Engineer: The site on our target, a tail component protein, features a phenylalanine on a strand, with hydrophobic and charged residues around it. The binder is a helical miniprotein of 82 residues.

The target sequence is MNKLIEKIFKGFKVDNVEIPVEFLVYKGKSTTYITYFRENTDTTLSGDDELINYVDYYDFHIYSKENYKKIVQKLKKILKENEFIWQPSRSSADMFEADTGYYHIVLNFAIINKEE

The starting binder is NNKGKPMTKAEKRKARRLQRYLIPRAAQAVPPDPEEFYRLMGELMALIIEMKDRGNPAWKASLENYKDLMEIFEEVQEEKAQ

Predicted starting complex, target first:
Amino acid sequence: MNKLIEKIFKGFKVDNVEIPVEFLVYKGKSTTYITYFRENTDTTLSGDDELINYVDYYDFHIYSKENYKKIVQKLKKILKENEFIWQPSRSSADMFEADTGYYHIVLNFAIINKEE
Amino acid sequence: NNKGKPMTKAEKRKARRLQRYLIPRAAQAVPPDPEEFYRLMGELMALIIEMKDRGNPAWKASLENYKDLMEIFEEVQEEKAQ
């Protein structure tokens, strides 16, 4: 799954600015970056006793010292184009982290997988 | 005190919000603050154990994230020692 997300976000840009997208930890110094991780897996999609499909839930954390509305919009678009399903009820409101000076939002997406 | 009791919907939401806080804060502590990292990882493990004991399936993903954070932390510490 991480390799799929890495492929989706290869060279991810907003307004010709490349935005780092990193699994769990961002070690750079950008004023805008994205981290992600799997938040849950749900194995109870079937009404039968057969567990053929899994639903993975991913948190995408956007951190920025600047306005990130366009980043939110483009991130939603690219993920929806790649079979991710927007989860507004599992996502956060806009936040400000006073100790770092970063604005922060969490966008949650679901994806259906067939792998064990 | 709630060992073995299934989590309510409200408790599951609170657990999700807590891990959503703990994981990024531990990640932010990785380069500069080992004491803070270990403290937050301790809180994350306590949450993982509670979720597992109380039938919240999110514990599996959280444990994988815990392990991956530990690996990333160890790699960063090795790089700093060189």
């Amino acid at each position: 799954m991480n390799k799929l997300i890495e492929k989706i976000f290869k060279g991810f840009k907003v307004d010709n600015v490349e935005i780092p997208v990193e699994f769990l930890v961002y070690k750079g110094k950008s004023t805008t970056y994205i981290t992600y991780f799997r938040e849950n897996t749900d194995t109870t999609l079937s009404g039968d006793d057969e567990l053929i499909n899994y639903v993975d839930y991913y948190d995408f954390h956007i951190y920025s010292k600047e306005n990130y509305k366009k980043i939110v919009q483009k991130l939603k678009k690219i993920l929806k184009e790649n079979e991710f399903i927007w989860q507004p009820s599992r996502s956060s409101a806009d936040m400000f982290e006073a100790d770092t000076g970063y604005y922060h939002i969490v966008l949650n997406f679901a994806i259906i997988n067939k792998e064990e | 005190n709630n060992k073995g009791k299934p989590m309510t919907k409200a408790e599951k939401r609170k657990a999700r919000r807590l891990q959503r806080y703990l994981i990024p804060r531990a990640a932010q502590a990785v380069p500069p603050d080992p004491e803070e990292f270990y403290r937050l990882m301790g809180e994350l493990m306590a949450l993982i154990i509670e979720m597992k004991d109380r039938g919240n399936p999110a514990w599996k993903a959280s444990l994988e994230n815990y392990k991956d954070l530990m690996e990333i932390f160890e790699e960063v510490q090795e790089e700093k020692a060189q």

How does it sit?

Analyst: Its first and third helices meet the target, with binder Ile23 and Asn65 both against that ring, target Phe37. All structures and outcomes here come from prediction, and no binding has been measured. Each mutant is compared with the baseline, the best design so far.

Engineer: What happens with N65T and D68K in the binder's third helix?

Analyst: Predicted affinity is far lower. Asn65 rests against target Leu24 and Phe37 and hydrogen-bonds to the backbone of target Arg38, while Asp68 lies against target Phe23. The mutant has no reliable placement. Threonine may be too short for that hydrogen bond, but the charge reversal could also contribute.

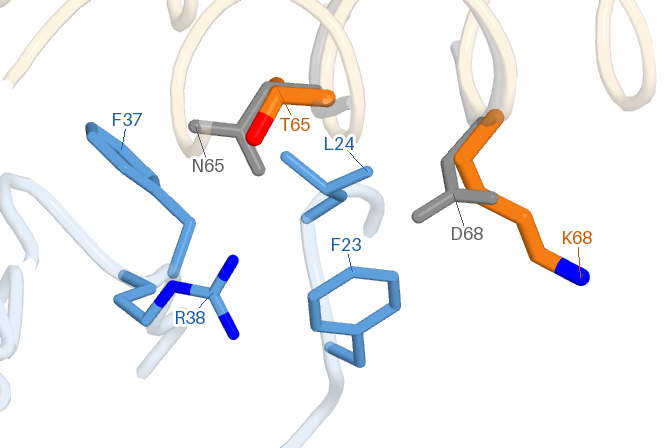
N65T and D68K with target Phe23, Leu24, Phe37 and Arg38, showing old side chains in gray, new ones in orange and target residues in blue. Only one of the repeated predictions is pictured each time, with dashes for its possible hydrogen bonds; the text goes by what most predictions agree on, which may be fewer bonds.

Engineer: And R16Q in the first helix, with I72T in the third?

Analyst: That is a poorer predicted binder. Arg16 contacts target Glu39 and Arg90, despite sharing the latter's charge; glutamine instead hydrogen-bonds to the Arg90 backbone. Ile72 covers target Leu24 and Val25, whereas threonine reaches only Val25. Binder Ala61 picks up target Glu39, but the lost packing probably outweighs the gains.

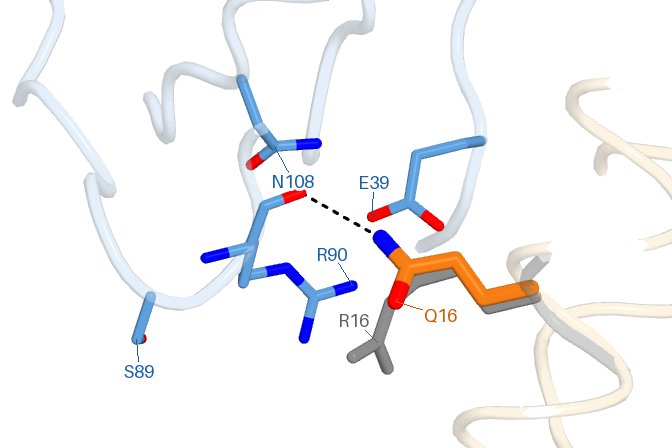
R16Q beside target Glu39 and Arg90.

Engineer: What about R25K alone?

Analyst: Predicted binding is improved. In the first helix, Arg25 forms a salt bridge with target Asp99, and lysine bridges to both Glu97 and Asp99. Binder Pro24 also gains contact with target His61. A positive charge suits this acidic pair, though the extra bridge may not explain the gain. Lys25 joins the baseline.

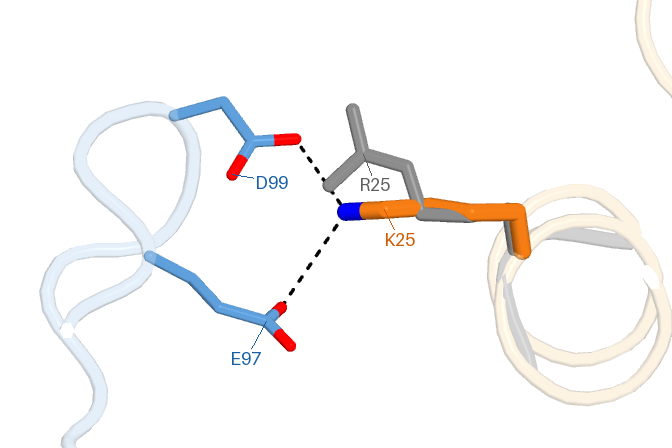
R25K with target Glu97 and Asp99.

Engineer: How does Q28L with L69F fare?

Analyst: It is far less likely to bind, by the model. Gln28 in the first helix grazes target Tyr63, Glu97 and Thr100, and Leu69 in the third sits against target Leu24. No dependable complex emerges afterward. Leucine may suit those polar neighbors badly, or phenylalanine may crowd the interface.

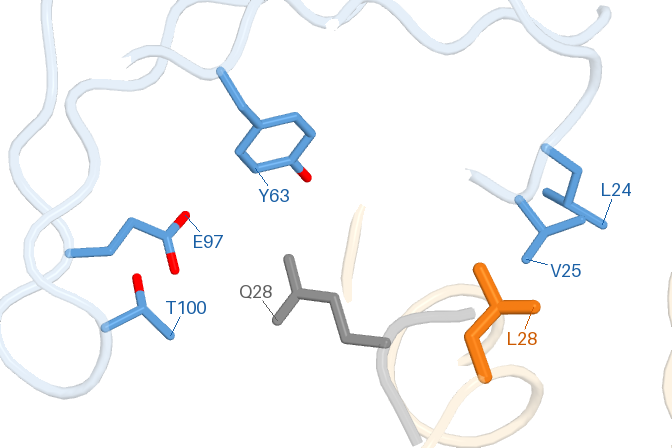
Q28L among target Tyr63, Glu97 and Thr100.

Engineer: Suppose we take A27V and L69A.

Analyst: Predicted binding is greatly reduced. Valine keeps the contact that Ala27, in the first helix, makes with target Val25, but Ala69 hardly reaches target Leu24. Binder Asn65 also loses that leucine, and the links from binder Pro24 to target His61 and binder Lys25 to target Glu97 disappear. Shortening Leu69 plausibly loosens the fit, although Val27 may share responsibility.

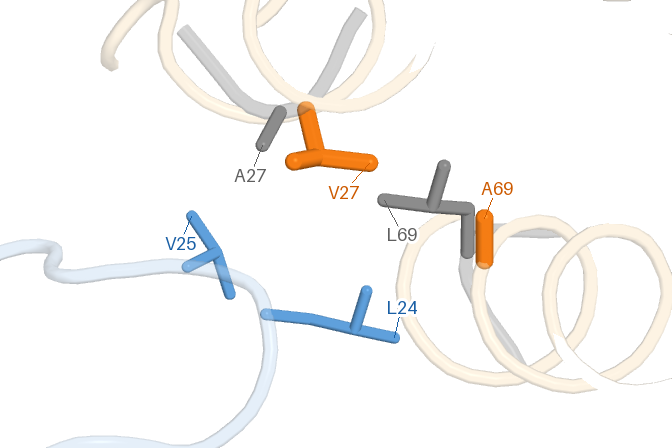
A27V and L69A facing target Leu24 and Val25.

Engineer: What do A61S and N65I do, both in the third helix?

Analyst: The mutant scores far below the baseline. Ala61 nestles against target Arg38 and Asn40, which serine only brushes. Ile65 still touches target Leu24 and Phe37 but has no side-chain group to bond with the Arg38 backbone. Binder Arg16 and Pro24 lose packing too, suggesting that hydrophobic contact here is not enough to hold the arrangement.

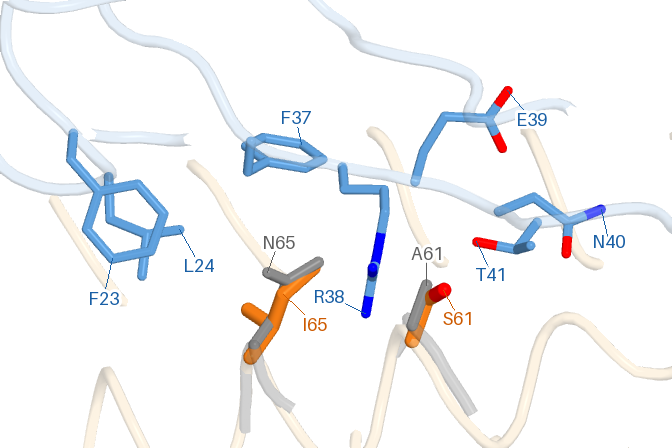
N65I and A61S near target Leu24, Phe37, Arg38 and Asn40.

Engineer: And V30W in the first helix?

Analyst: Predicted affinity is about the same. Val30 skims target Val25; tryptophan lies against both Val25 and Lys27, and binder Gln28 gains target Thr100. Meanwhile binder Pro24, Lys25 and Leu69 lose target His61, Glu97 and Leu24, respectively. The gains and losses seem to cancel, and Val30 stays.

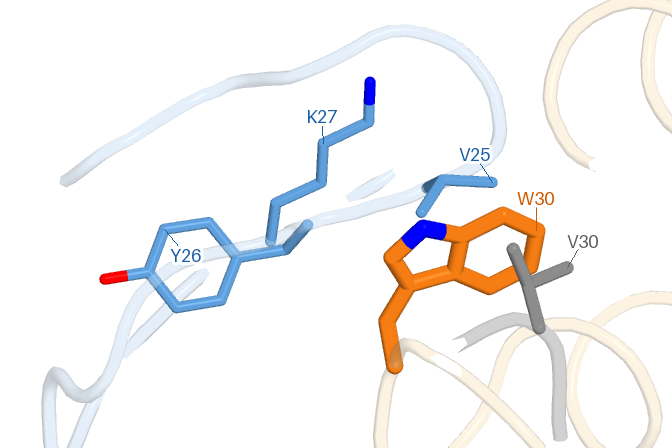
V30W near target Val25 and Lys27, with the old binder overlaid on the new pose.

Engineer: What comes of I23Q with N65Y?

Analyst: It is a much poorer predicted binder. Both original residues contact target Phe37, and the mutant finds no convincing pose. Glutamine puts a polar group against the ring, while tyrosine is probably too large to reproduce asparagine's backbone bond. Either could be responsible.

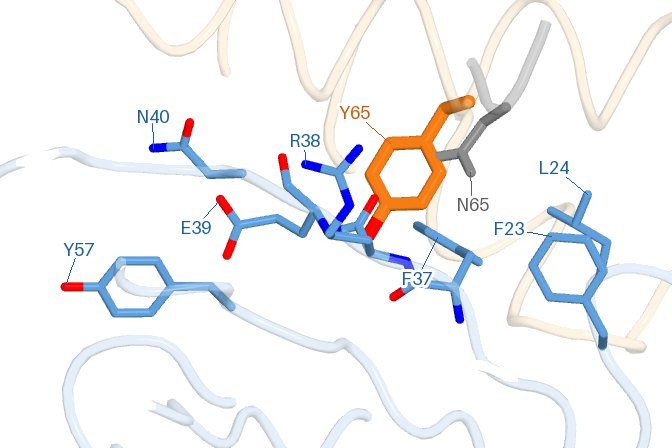
N65Y overlaid on the baseline pose, near target Leu24, Phe37 and Arg38.

Engineer: How about P32K in a loop and P57T in the third helix?

Analyst: Predicted affinity is higher. Pro57 only grazes target Asn40 and Thr41, whereas threonine hydrogen-bonds to Asn40. Neither residue at position 32 has a lasting target contact, and binder Pro24 loses target His61. The new bond is a plausible cause, though an indirect effect of Lys32 remains possible. Both substitutions carry forward.

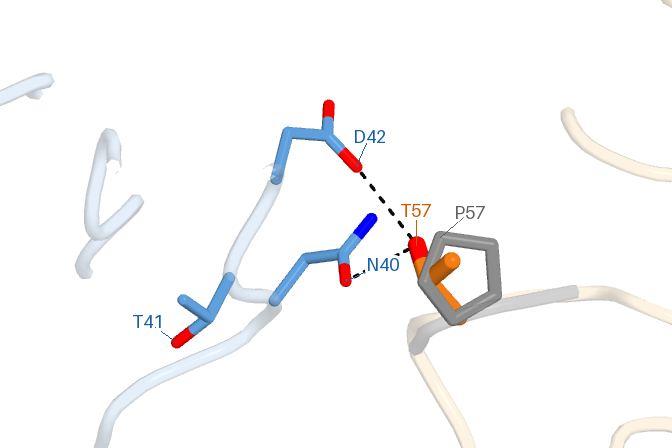
P57T beside target Asn40, Thr41 and Asp42.

Engineer: What does E64K do?

Analyst: Predicted binding is essentially unchanged. Glu64 in the third helix forms a salt bridge with target Arg38, which lysine scarcely touches. Since even reversing the charge makes little difference, that bridge appears to contribute little. The baseline keeps Glu64.

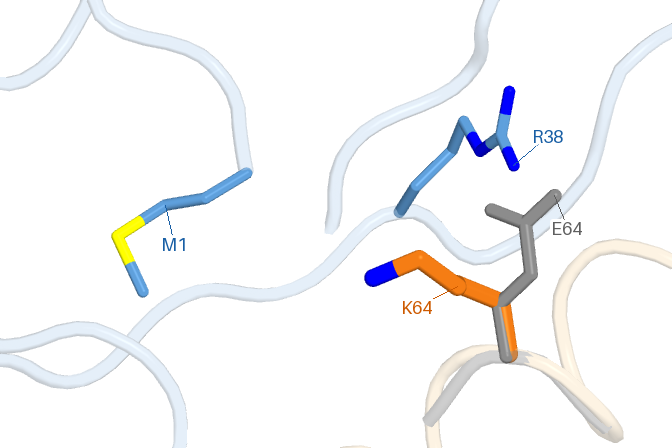
E64K with target Arg38 and Met1.

Engineer: And Q19R together with T57P?

Analyst: Predicted affinity is much lower. Gln19 in the first helix hydrogen-bonds to the backbone of target Glu39, and Thr57 to target Asn40. The mutant cannot be placed with confidence. Proline lacks threonine's hydroxyl, but earlier baselines dock with Pro57, so the longer, charged Arg19 probably adds to the damage.

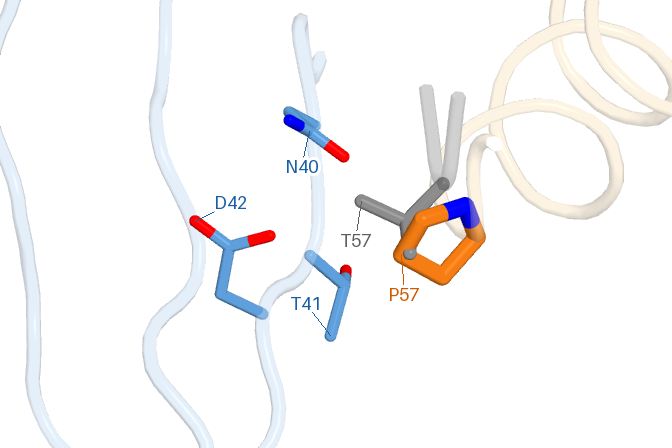
T57P overlaid on the baseline pose, near target Asn40 and Thr41.

Engineer: What about I23V and I72Y?

Analyst: This mutant is much less likely to bind, by the model. The isoleucines meet target Phe37 and the target Leu24–Val25 pair, respectively, and without them no reliable pose appears. Valine may leave a gap, or tyrosine may be too bulky; the pair does not tell us which.

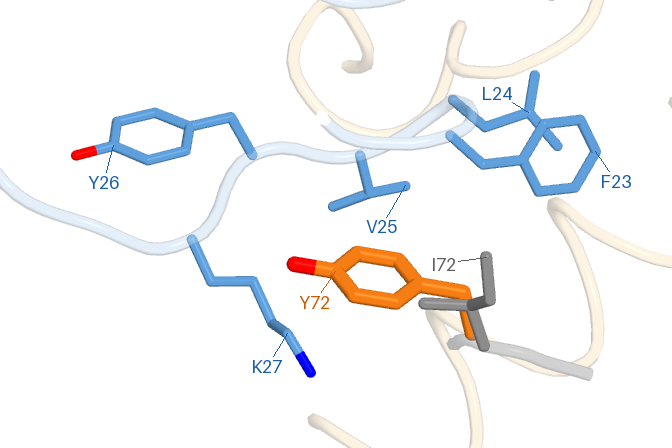
I72Y overlaid on the baseline pose, beside target Leu24 and Val25.

Engineer: Take I23H with V30M.

Analyst: Predicted binding is sharply reduced. In this baseline Ile23 contacts target Phe37 and Val30 contacts target Val25; the mutant's placement is uncertain. Position 30 accepts tryptophan in an earlier mutant, so suspicion falls mainly on the flat, more polar histidine.

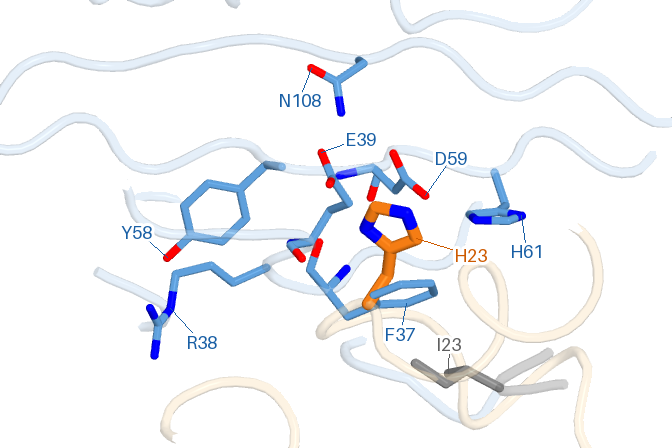
I23H overlaid on the baseline pose, near target Phe37, Asp59 and His61.

Engineer: And Q19A with I23S?

Analyst: It scores far below the baseline. Alanine cannot make Gln19's bond to the backbone of target Glu39, and serine offers target Phe37 little nonpolar surface. No trustworthy complex results, perhaps because neighboring attachments to one strand are removed together.

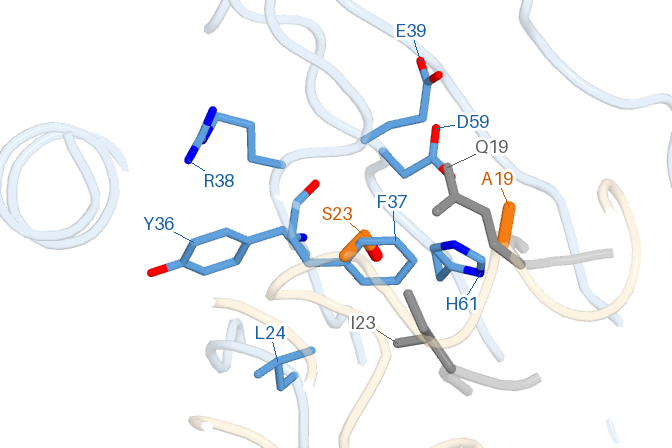
I23S and Q19A overlaid on the baseline pose, near target Phe37 and Glu39.

Engineer: How do K25L and A27Q turn out?

Analyst: They make a far poorer predicted binder. Lys25 pairs with target Glu97 and Asp99, and Ala27 fits against target Val25. The mutant has no well-defined pose. Leucine cannot form those salt bridges, and glutamine may be too long and polar for alanine's place.

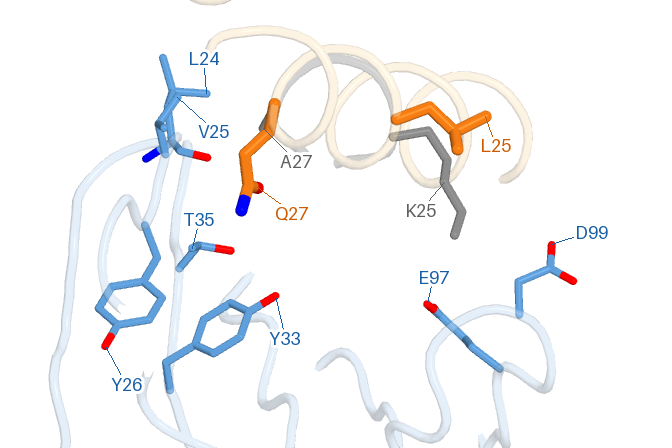
A27Q and K25L with target Val25, Glu97 and Asp99.

Engineer: What happens with P24S and D68S?

Analyst: Predicted binding is improved. Binder Pro24 leans on target Phe37, while serine hydrogen-bonds to target Tyr63, and binder Gln28 gains a bond to target Glu97. Ser68 keeps aspartate's contact with target Phe23, without the charge. The new bonds may help, as may removing a proline from the first helix, but neither substitution is tested alone. Both enter the baseline.

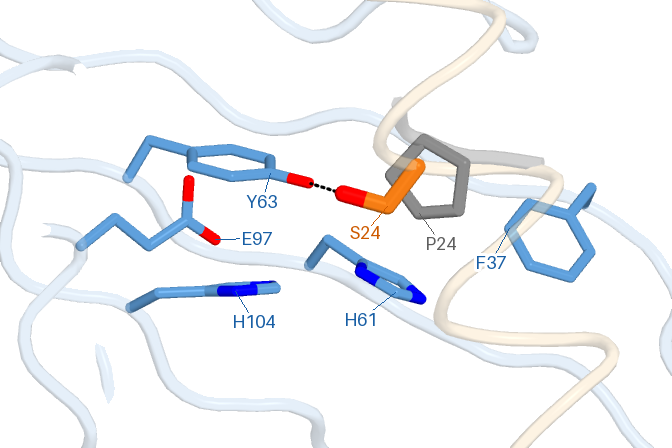
P24S among target Phe37, Tyr63 and Glu97.

Engineer: What about K25R with E64L?

Analyst: The mutant scores about level with the baseline. Arginine now bridges to both target Glu97 and Asp99, as lysine does, suggesting that either can serve in this setting. Leu64 gives up the salt bridge to target Arg38, which again seems dispensable, and binder Asn65 loses target Leu24. Neither substitution is kept.

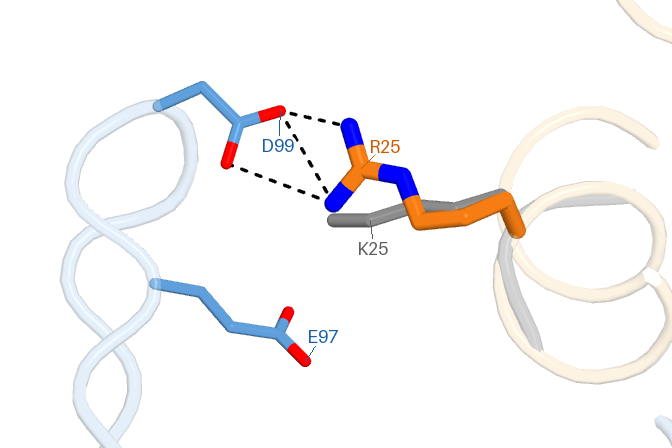
K25R with target Glu97 and Asp99.

Engineer: And R17N with Y21W in the first helix?

Analyst: Predicted affinity is effectively unchanged. Neither position has a persistent target contact before or after, which probably explains the indifference. The baseline stands.

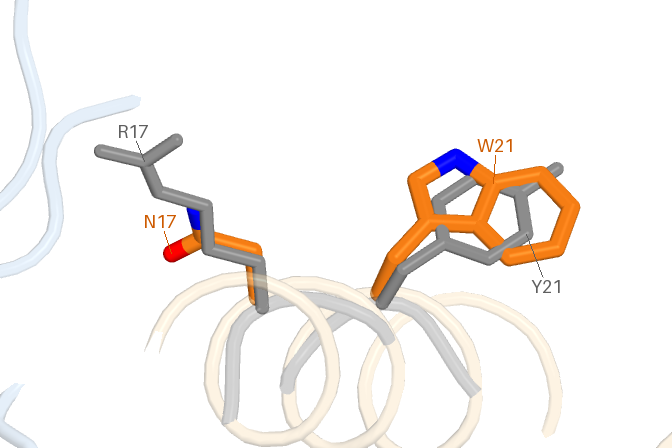
R17N and Y21W, with no target residue close enough to be drawn.

Engineer: Which design is best overall?

Analyst: The one carrying P24S, R25K, P32K, P57T and D68S. It is a far better predicted binder than the start, with a confidently modelled interface.

Its sequence is NNKGKPMTKAEKRKARRLQRYLISKAAQAVPKDPEEFYRLMGELMALIIEMKDRGNTAWKASLENYKSLMEIFEEVQEEKAQ

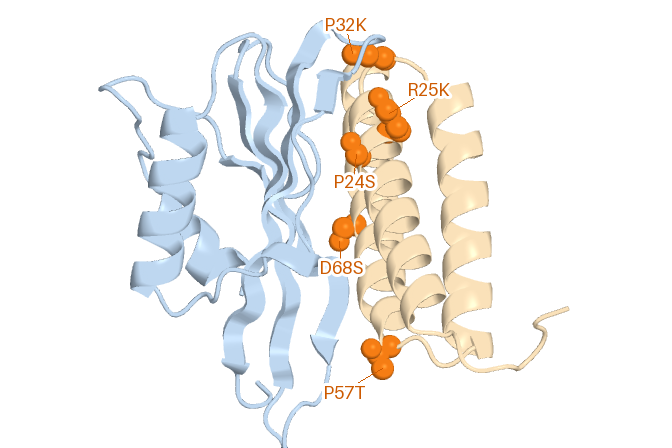
The final complex, with the target pale blue, the binder pale orange and side chains that differ from the start as orange spheres.

Engineer: So what does this target want from a binder?

Analyst: The predictions favor closely fitted hydrophobic side chains: binder Ile23 on target Phe37, Leu69 and Ile72 over target Leu24 and Val25, and a small Ala27 against that valine. Mutants that enlarge, shrink or add polarity at these positions all fare worse, though always with a second substitution, so individual roles are inferred.

Around that patch, they favor neutral hydrogen-bonding groups: binder Asn65 and Gln19 to the backbone of target Arg38 and Glu39, Thr57 to target Asn40, Ser24 to target Tyr63, and Gln28 to target Glu97. Binder position 25 suits a positive charge facing target Glu97 and Asp99. Binder Arg20 pairs with target Asp59 in both the starting and final designs, but is never varied.

Binder positions 17, 21, 30 and 64 look tolerant, and extra bulk there brings no predicted gain. The changes to avoid are those that disturb the packing on target Phe37, Leu24 and Val25, give up the backbone hydrogen bonds, or leave the target's acidic pair without a positive partner.